# Mutating a minibinder against peptide methionine sulfoxide reductase MsrA

The surface of MsrA that this minibinder covers is built from helices and loops. It is rich in aromatic side chains, with acidic and basic groups among them. Every structure and outcome described here comes from computational prediction, not from measurement.

Target sequence: MKATFGAGCFWHVEDLLSKTKGVKSTRVGYTGGIVSDPTYEQVCTDTTGHAEAVEIEYDPDVVSYEDLLDIFWSNHDPTTKDRQGPDVGRQYRSAIFFHSDSQKESAAKSRDDLGQSGRHSSPIVTEIVQSGKFYPAEEYHQKYLKKKGY

Starting binder sequence: QLSEPEAKRLARVIFKQAEAELARRGLSVPHVSFRTLARVMRQIMRAQGYSEDNIDRVIKAAQ

This is the structural model for those sequences.
């Protein structure tokens, strides 16, 4: 099954998800914008509308979509609109790109539960949108942290 | 103008200096984008007097 998340820079998000039992593969890329086949430099202009995202293939018998959502929520700040820490721009937005109605429903419920939990002092701003065309990023971005030995 | 091997060697040195600078800011390479890492590397290299052409070569070599 596929899942797609934006949570700031895709390097960290990929490294995290690739270490999760039941995740069979990862790739980093650009999605949610209006420019086809963008380069990293184009995305960094903040004019393409793309998020940096990780698309994964996972085994639902080993890890549930809800388990993946818990990992997603626990490992970035979902309260900063169009930013993650030092990285400013729509490319770094918190976003869930759903591949099915079941994923949409689970994502929405988990966002509501998080917003009501008191864990964050600011509103949850994560966008929940239907998955679209996924444009793989340049090869040097793929598994960057693993290749650098982090 | 730096050769490719010189740019790669310098990229390793500047990358280590960028790691240290990120740490002083309370950050680290796993938790910043390449755009942010590259910006810090450029800042370090400008402070050391490198030309923009050589800076571009080093950033490309750091990919």
């Amino acid at each position: 099954m596929k899942a797609t998340f934006g949570a700031g820079c895709f390097w960290h998000v990929e490294d995290l998800l690739s270490k999760t039992k039941g995740v069979k593969s990862t790739r980093v890329g650009y999605t949610g914008g209006i420019v086809s086949d963008p380069t990293y430099e184009q995305v960094c202009t903040d004019t393409t509308g793309h998020a940096e995202a990780v698309e994964i293939e996972y085994d639902p018998d080993v890890v549930s979509y809800e388990d993946l959502l818990d990992i997603f929520w626990s490992n970035h700040d979902p309260t900063t609109k169009d930013r993650q820490g030092p990285d400013v721009g729509r490319q770094y937005r918190s976003a869930i790109f759903f591949h099915s109605d079941s994923q949409k429903e689970s994502a929405a419920k988990s966002r509501d539960d998080l917003g009501q939990s008191g864990r964050h002092s600011s509103p949850i701003v994560t966008e929940i949108v239907q998955s679209g065309k996924f444009y793989p990023a340049e090869e040097y971005h793929q598994k960057y942290l693993k290749k650098k030995g982090y | 103008q730096l050769s490719e091997p010189e740019a790669k060697r310098l990229a390793r040195v500047i990358f280590k200096q960028a790691e240290a600078e990120l740490a002083r800011r309370g950050l680290s390479v796993p938790h910043v984008s390449f755009r942010t890492l590259a910006r810090v590397m450029r800042q370090i290299m400008r402070a050391q007097g490198y030309s923009e052409d050589n800076i571009d070569r080093v950033i490309k070599a750091a990919q």

The 63-residue binder has three helices. Its first loop lies against target Pro86 and Tyr150 and ends in Ser33, which hydrogen bonds to target Asp87 and Tyr92. At the start of helix 2, binder Phe34 sits among target Trp11, Tyr40, Tyr140 and His141. Each round is compared with the parent sequence, the best design up to that point.

## Round 1: V29A and R35W

For V29A with R35W, the predicted verdict is far worse. In the parent, loop residue Val29 touches target Tyr150, while Arg35 in helix 2 hydrogen bonds to target Gln91 and the Val88 backbone. The variant cannot be placed reliably on MsrA. Alanine offers less packing surface and tryptophan is bulky and rigid, so either could be responsible.

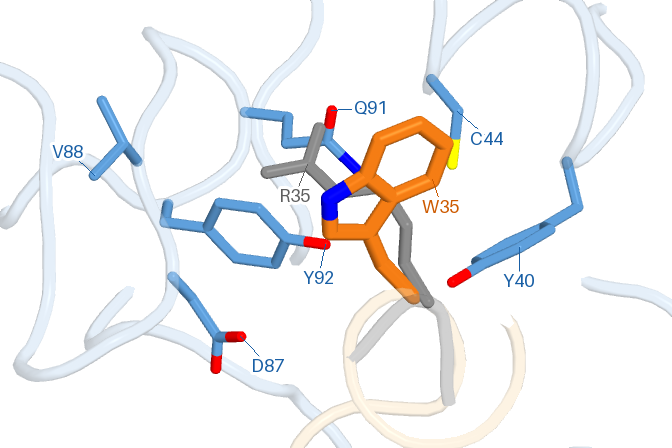
R35W near target Tyr40, Gln91 and Tyr92, with the old side chain gray, the new one orange and target residues blue. The close-ups each come from a single predicted structure, whose polar contacts are dashed; only those that persist from model to model count as bonds in the text.

## Round 2: F34E, T36S and A62L

Against the parent sequence, F34E, T36S and A62L are computed to be far worse. Previously, binder Thr36 hydrogen bonds to target Asp87, and the backbone of Ala62 in helix 3 to target Lys148. No dependable complex emerges afterward. Burying a charge in the aromatic pocket around binder position 34 is a plausible cause, though it is not tested alone.

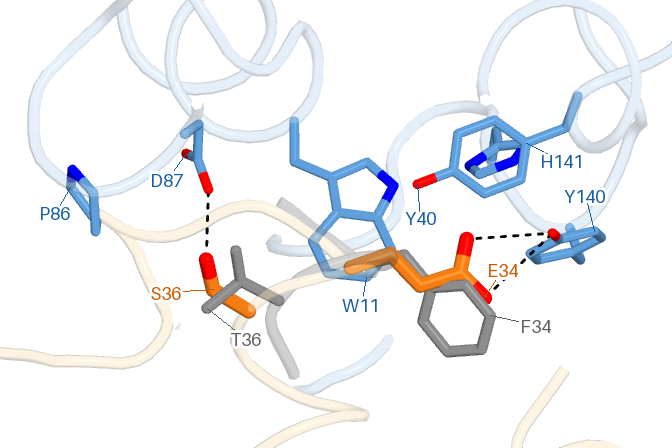
F34E and T36S with target Trp11, Tyr40, Asp87 and Tyr140.

## Round 3: F34Y, R35Q and Q63R

With F34Y, R35Q and Q63R applied, predicted binding is enhanced. Binder Tyr34 keeps the pocket contacts of phenylalanine. Gln35 gives up the bonds to target Val88 and Gln91, but packs against Tyr40 and hydrogen bonds to Tyr92. At the binder's C-terminus, Arg63 retains contact with target Tyr140 and adds a salt bridge to Glu41. The new polar pairings may explain the gain, and all three mutations are carried forward.

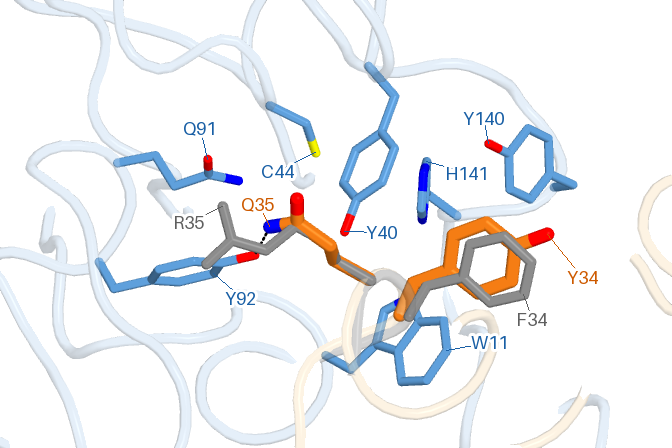
R35Q and F34Y with target Trp11, Tyr40, Tyr92 and Tyr140.

## Round 4: E19Q and Y34F

With E19Q and Y34F, the binder's modelled hold loosens greatly. Its position on the target becomes uncertain. In the parent, Glu19 of helix 1 hydrogen bonds to target Tyr150, and a neutral amide is generally a weaker acceptor than a carboxylate. Since Phe34 fits the pocket in the starting design, suspicion falls on E19Q.

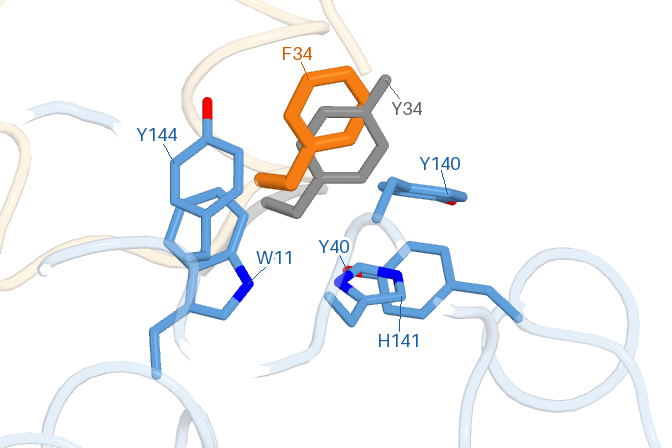
Y34F, laid onto the parent's pose, with target Trp11, Tyr40 and Tyr140.

## Round 5: Y34L and R63N

The prediction for Y34L with R63N is far worse. Binder Leu34 touches the same pocket residues but has no ring to set against them. Asn63 stays on target Tyr140 and loses the Glu41 salt bridge. These changes apparently outweigh new contacts elsewhere with target Pro86 and Gln91.

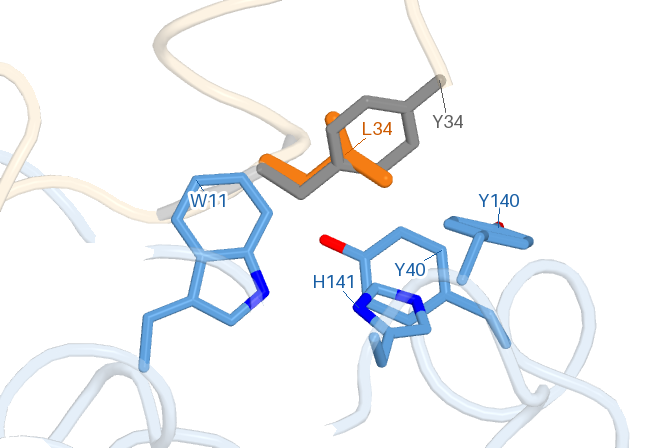
Y34L among target Trp11, Tyr40, Tyr140 and His141.

## Round 6: L27G and P30S

Relative to the parent, L27G and P30S are predicted to fare far worse. In the binder's first loop, Leu27 rests on target Pro86 and Pro30 on Tyr150, whereas the variant has no convincing placement. Both mutations remove nonpolar surface and probably make the loop more flexible.

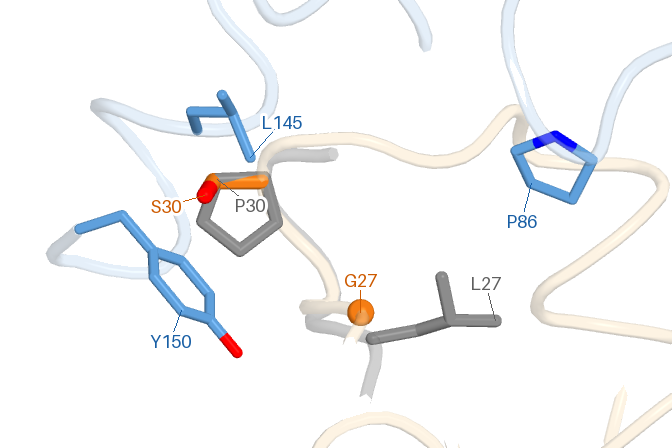
P30S and L27G with target Pro86, Leu145 and Tyr150.

## Round 7: E19D, V29Y and R63I

With E19D, V29Y and R63I applied, expected binding is sharply reduced. The model is too uncertain to assign new contacts. Shortening binder Glu19 and enlarging Val29 could disturb their shared partner, target Tyr150, while isoleucine cannot form the salt bridge to target Glu41.

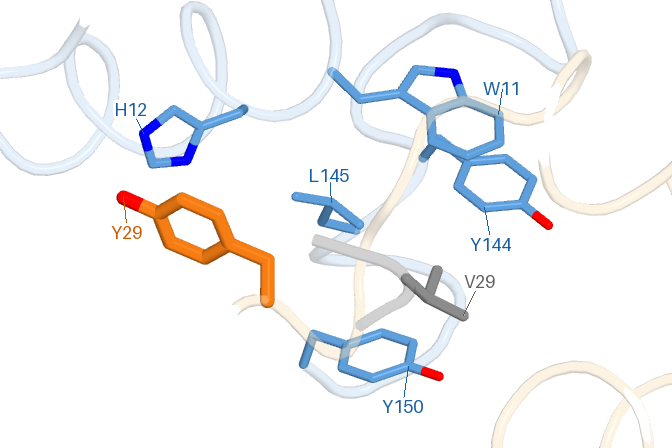
V29Y, laid onto the parent's pose, near target Trp11, Leu145 and Tyr150.

## Round 8: V29F, P30M and L37I

With V29F, P30M and L37I, the predicted grip weakens markedly. The parent sets Val29 and Pro30 against target Tyr150, and Leu37 of helix 2 against target Trp11. The variant settles into no clear arrangement, perhaps because larger loop side chains and altered branching spoil the fit.

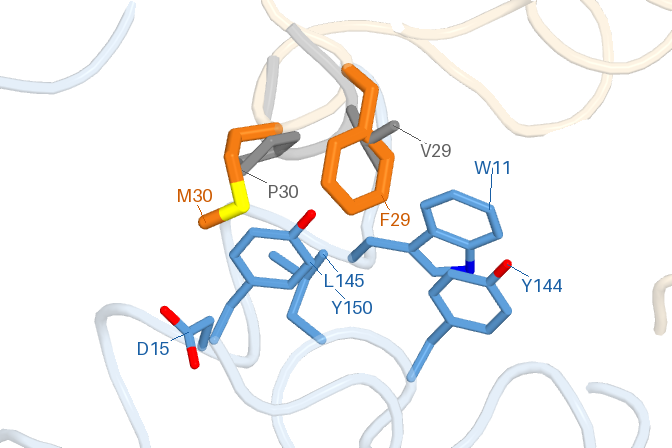
P30M and V29F with target Trp11, Leu145 and Tyr150.

## Round 9: P30R, Q35E and R63E

For P30R, Q35E and R63E, the computed verdict is far worse. No trustworthy complex remains. Binder Glu63 would face a like charge in target Glu41, Glu35 would bring charge beside target Tyr40 and Tyr92, and Arg30 replaces the compact ring resting on target Tyr150. Any of these could contribute.

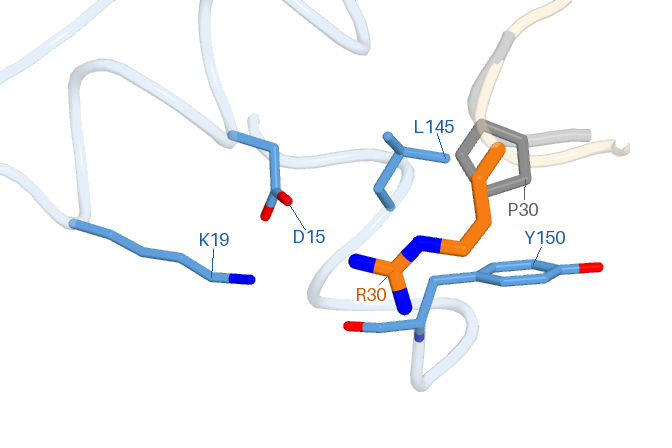
P30R, laid onto the parent's pose, near target Asp15, Lys19 and Tyr150.

## Round 10: Q1R, Y34F and A61G

Compared with the parent sequence, Q1R, Y34F and A61G are predicted to be about equivalent. Binder positions 1, at the N-terminus, and 61, in helix 3, make no lasting target contact before or after. Phe34 keeps the pocket contacts, with small shifts elsewhere. The tyrosine hydroxyl therefore seems dispensable, which strengthens the case against E19Q in round 4. The parent is retained.

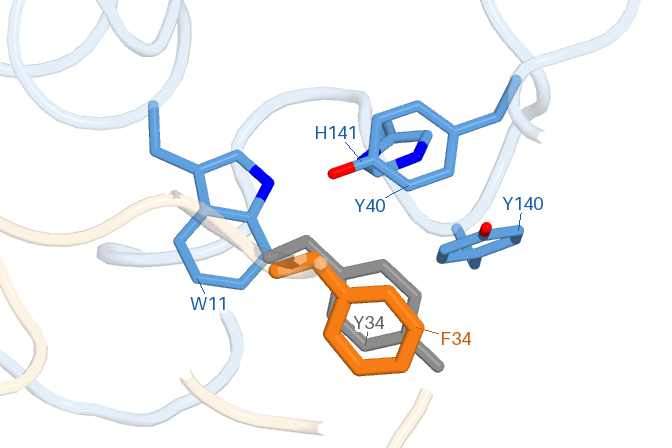
Y34F among target Trp11, Tyr40, Tyr140 and His141.

## Round 11: L27V, Y34I and R63F

With L27V, Y34I and R63F applied, modelled binding falls steeply. The binder's orientation is unresolved. Possible causes include a shorter reach toward target Pro86, loss of the ring in the aromatic pocket and loss of the charge facing target Glu41.

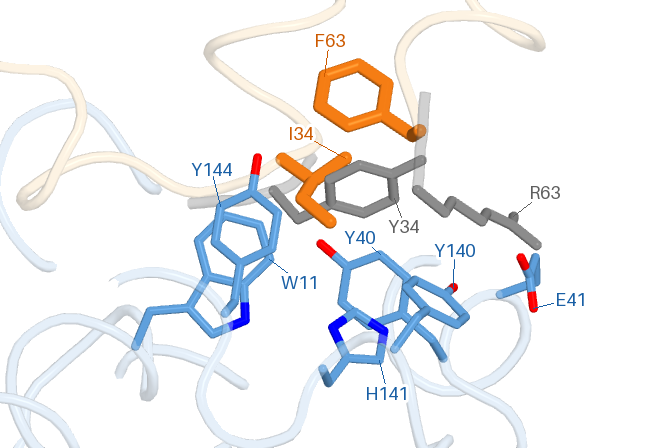
Y34I and R63F with target Trp11, Tyr40, Glu41 and Tyr140.

## Round 12: T36I and A62E

With T36I and A62E, the predicted hold on the target tightens. In helix 2, binder position 36 trades its hydrogen bond to target Asp87 for nonpolar packing against Pro86. Binder Glu62 keeps the backbone bond to target Lys148, adds a salt bridge to it, and both touches and hydrogen bonds to Tyr144. Binder Phe15 also comes to rest on Lys148. Either mutation could supply the gain, and both enter the parent sequence.

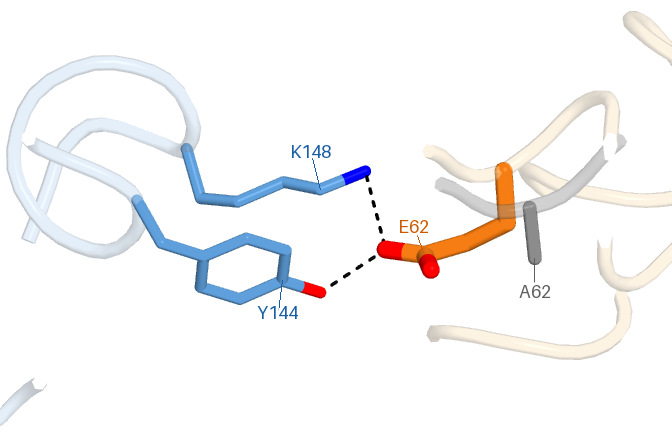
A62E with target Tyr144 and Lys148.

## Round 13: F15Y, Q35L and L37Y

The prediction for F15Y, Q35L and L37Y is far worse. No reliable binding geometry is found. Binder Leu35 cannot make glutamine's hydrogen bond to target Tyr92, Tyr37 may crowd target Trp11, and Tyr15 in helix 1 adds a hydroxyl near target Lys148. Their effects cannot be separated.

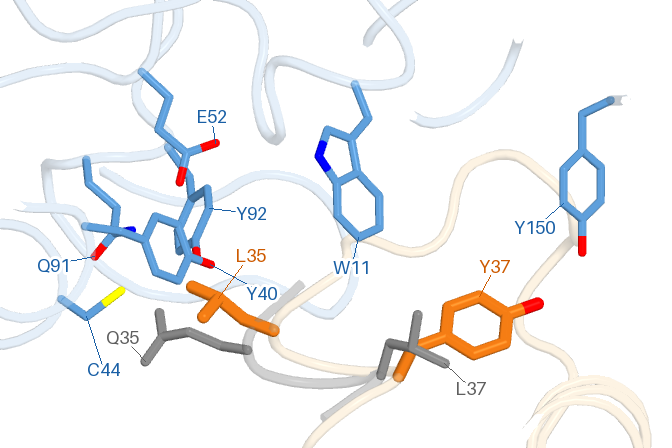
Q35L and L37Y, laid onto the parent's pose, with target Trp11, Tyr40 and Tyr92.

## Round 14: K8R, Q35R and D53E

Against the parent, K8R, Q35R and D53E are computed to be worse. Binder positions 8 and 53, in helices 1 and 3, have no persistent target contacts in either form. Arg35 regains the bond to target Gln91 but loses the Tyr92 bond and Tyr40 packing, making it the likeliest cause.

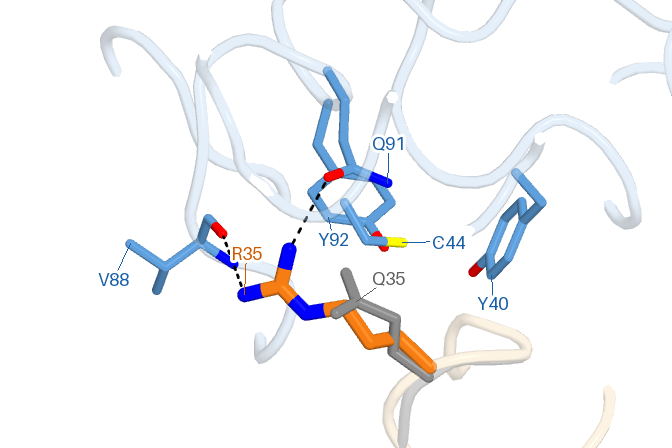
Q35R with target Tyr40, Cys44, Gln91 and Tyr92.

## Round 15: Q35R and R63Q

With Q35R and R63Q applied, predicted binding is greatly reduced. Binder Arg35 again bonds to target Gln91 in place of Tyr92. Gln63 still touches target Tyr140 but lacks the Glu41 salt bridge, and binder Glu62 loses its backbone bond to target Lys148. The larger drop than in round 14 suggests that Arg63 matters.

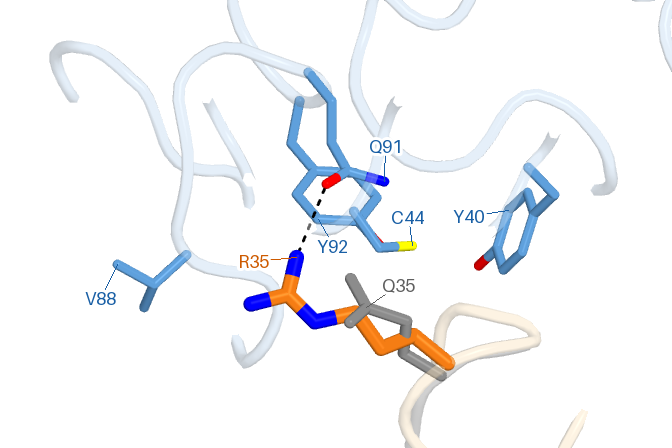
Q35R beside target Tyr40, Val88, Gln91 and Tyr92.

## Round 16: V29L and Y34M

With V29L and Y34M, the modelled hold loosens. Binder Leu29 reaches target Leu145 as well as Tyr150, and Met34 keeps the pocket contacts. Packing against target Asp87 passes from binder Ser33 to Ile36. These contacts do not explain the decline, although flexible methionine may be a poor substitute for a ring.

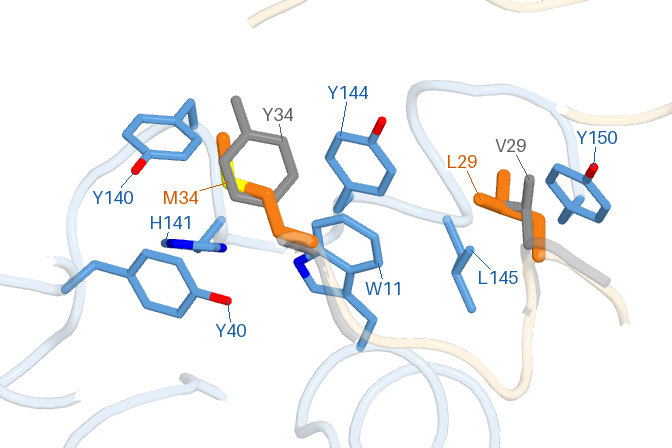
Y34M and V29L with target Trp11, Tyr40, Leu145 and Tyr150.

## The design with F34Y, R35Q, T36I, A62E and Q63R

The best design comes from round 12 and includes the mutations of round 3. It is predicted to be far better than the start, and its interface is modelled with confidence.

Final binder sequence: QLSEPEAKRLARVIFKQAEAELARRGLSVPHVSYQILARVMRQIMRAQGYSEDNIDRVIKAER

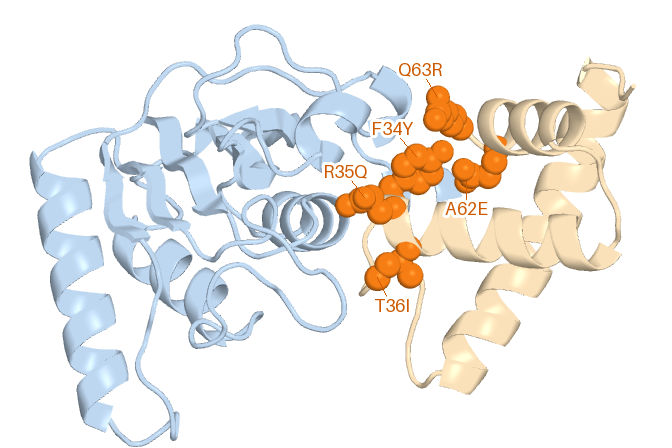
The whole final complex, with MsrA pale blue, the binder pale orange and side chains that differ from the start as orange spheres.

## What MsrA wants from a binder

The predictions favor tyrosine or phenylalanine at binder position 34, amid target Trp11, Tyr40, Tyr140 and His141. Beside it, they favor glutamine at 35 for bonding to target Tyr92, with nonpolar Ile36 and Leu37 against target Pro86 and Trp11. At the binder's C-terminus they favor complementary charges: Glu62 for target Lys148 and Arg63 for target Glu41.

The favored designs also retain Glu19, Leu27, Val29 and Pro30, which engage target Tyr150 or Pro86. Binder Ser33 bonds to target Asp87 and Tyr92, though no mutation tests its importance.

The predictions disfavor variants that remove the binder's ring at 34, remove its positive charge at 63 or reshape its first loop. Because every round combines mutations, each of these preferences remains an inference.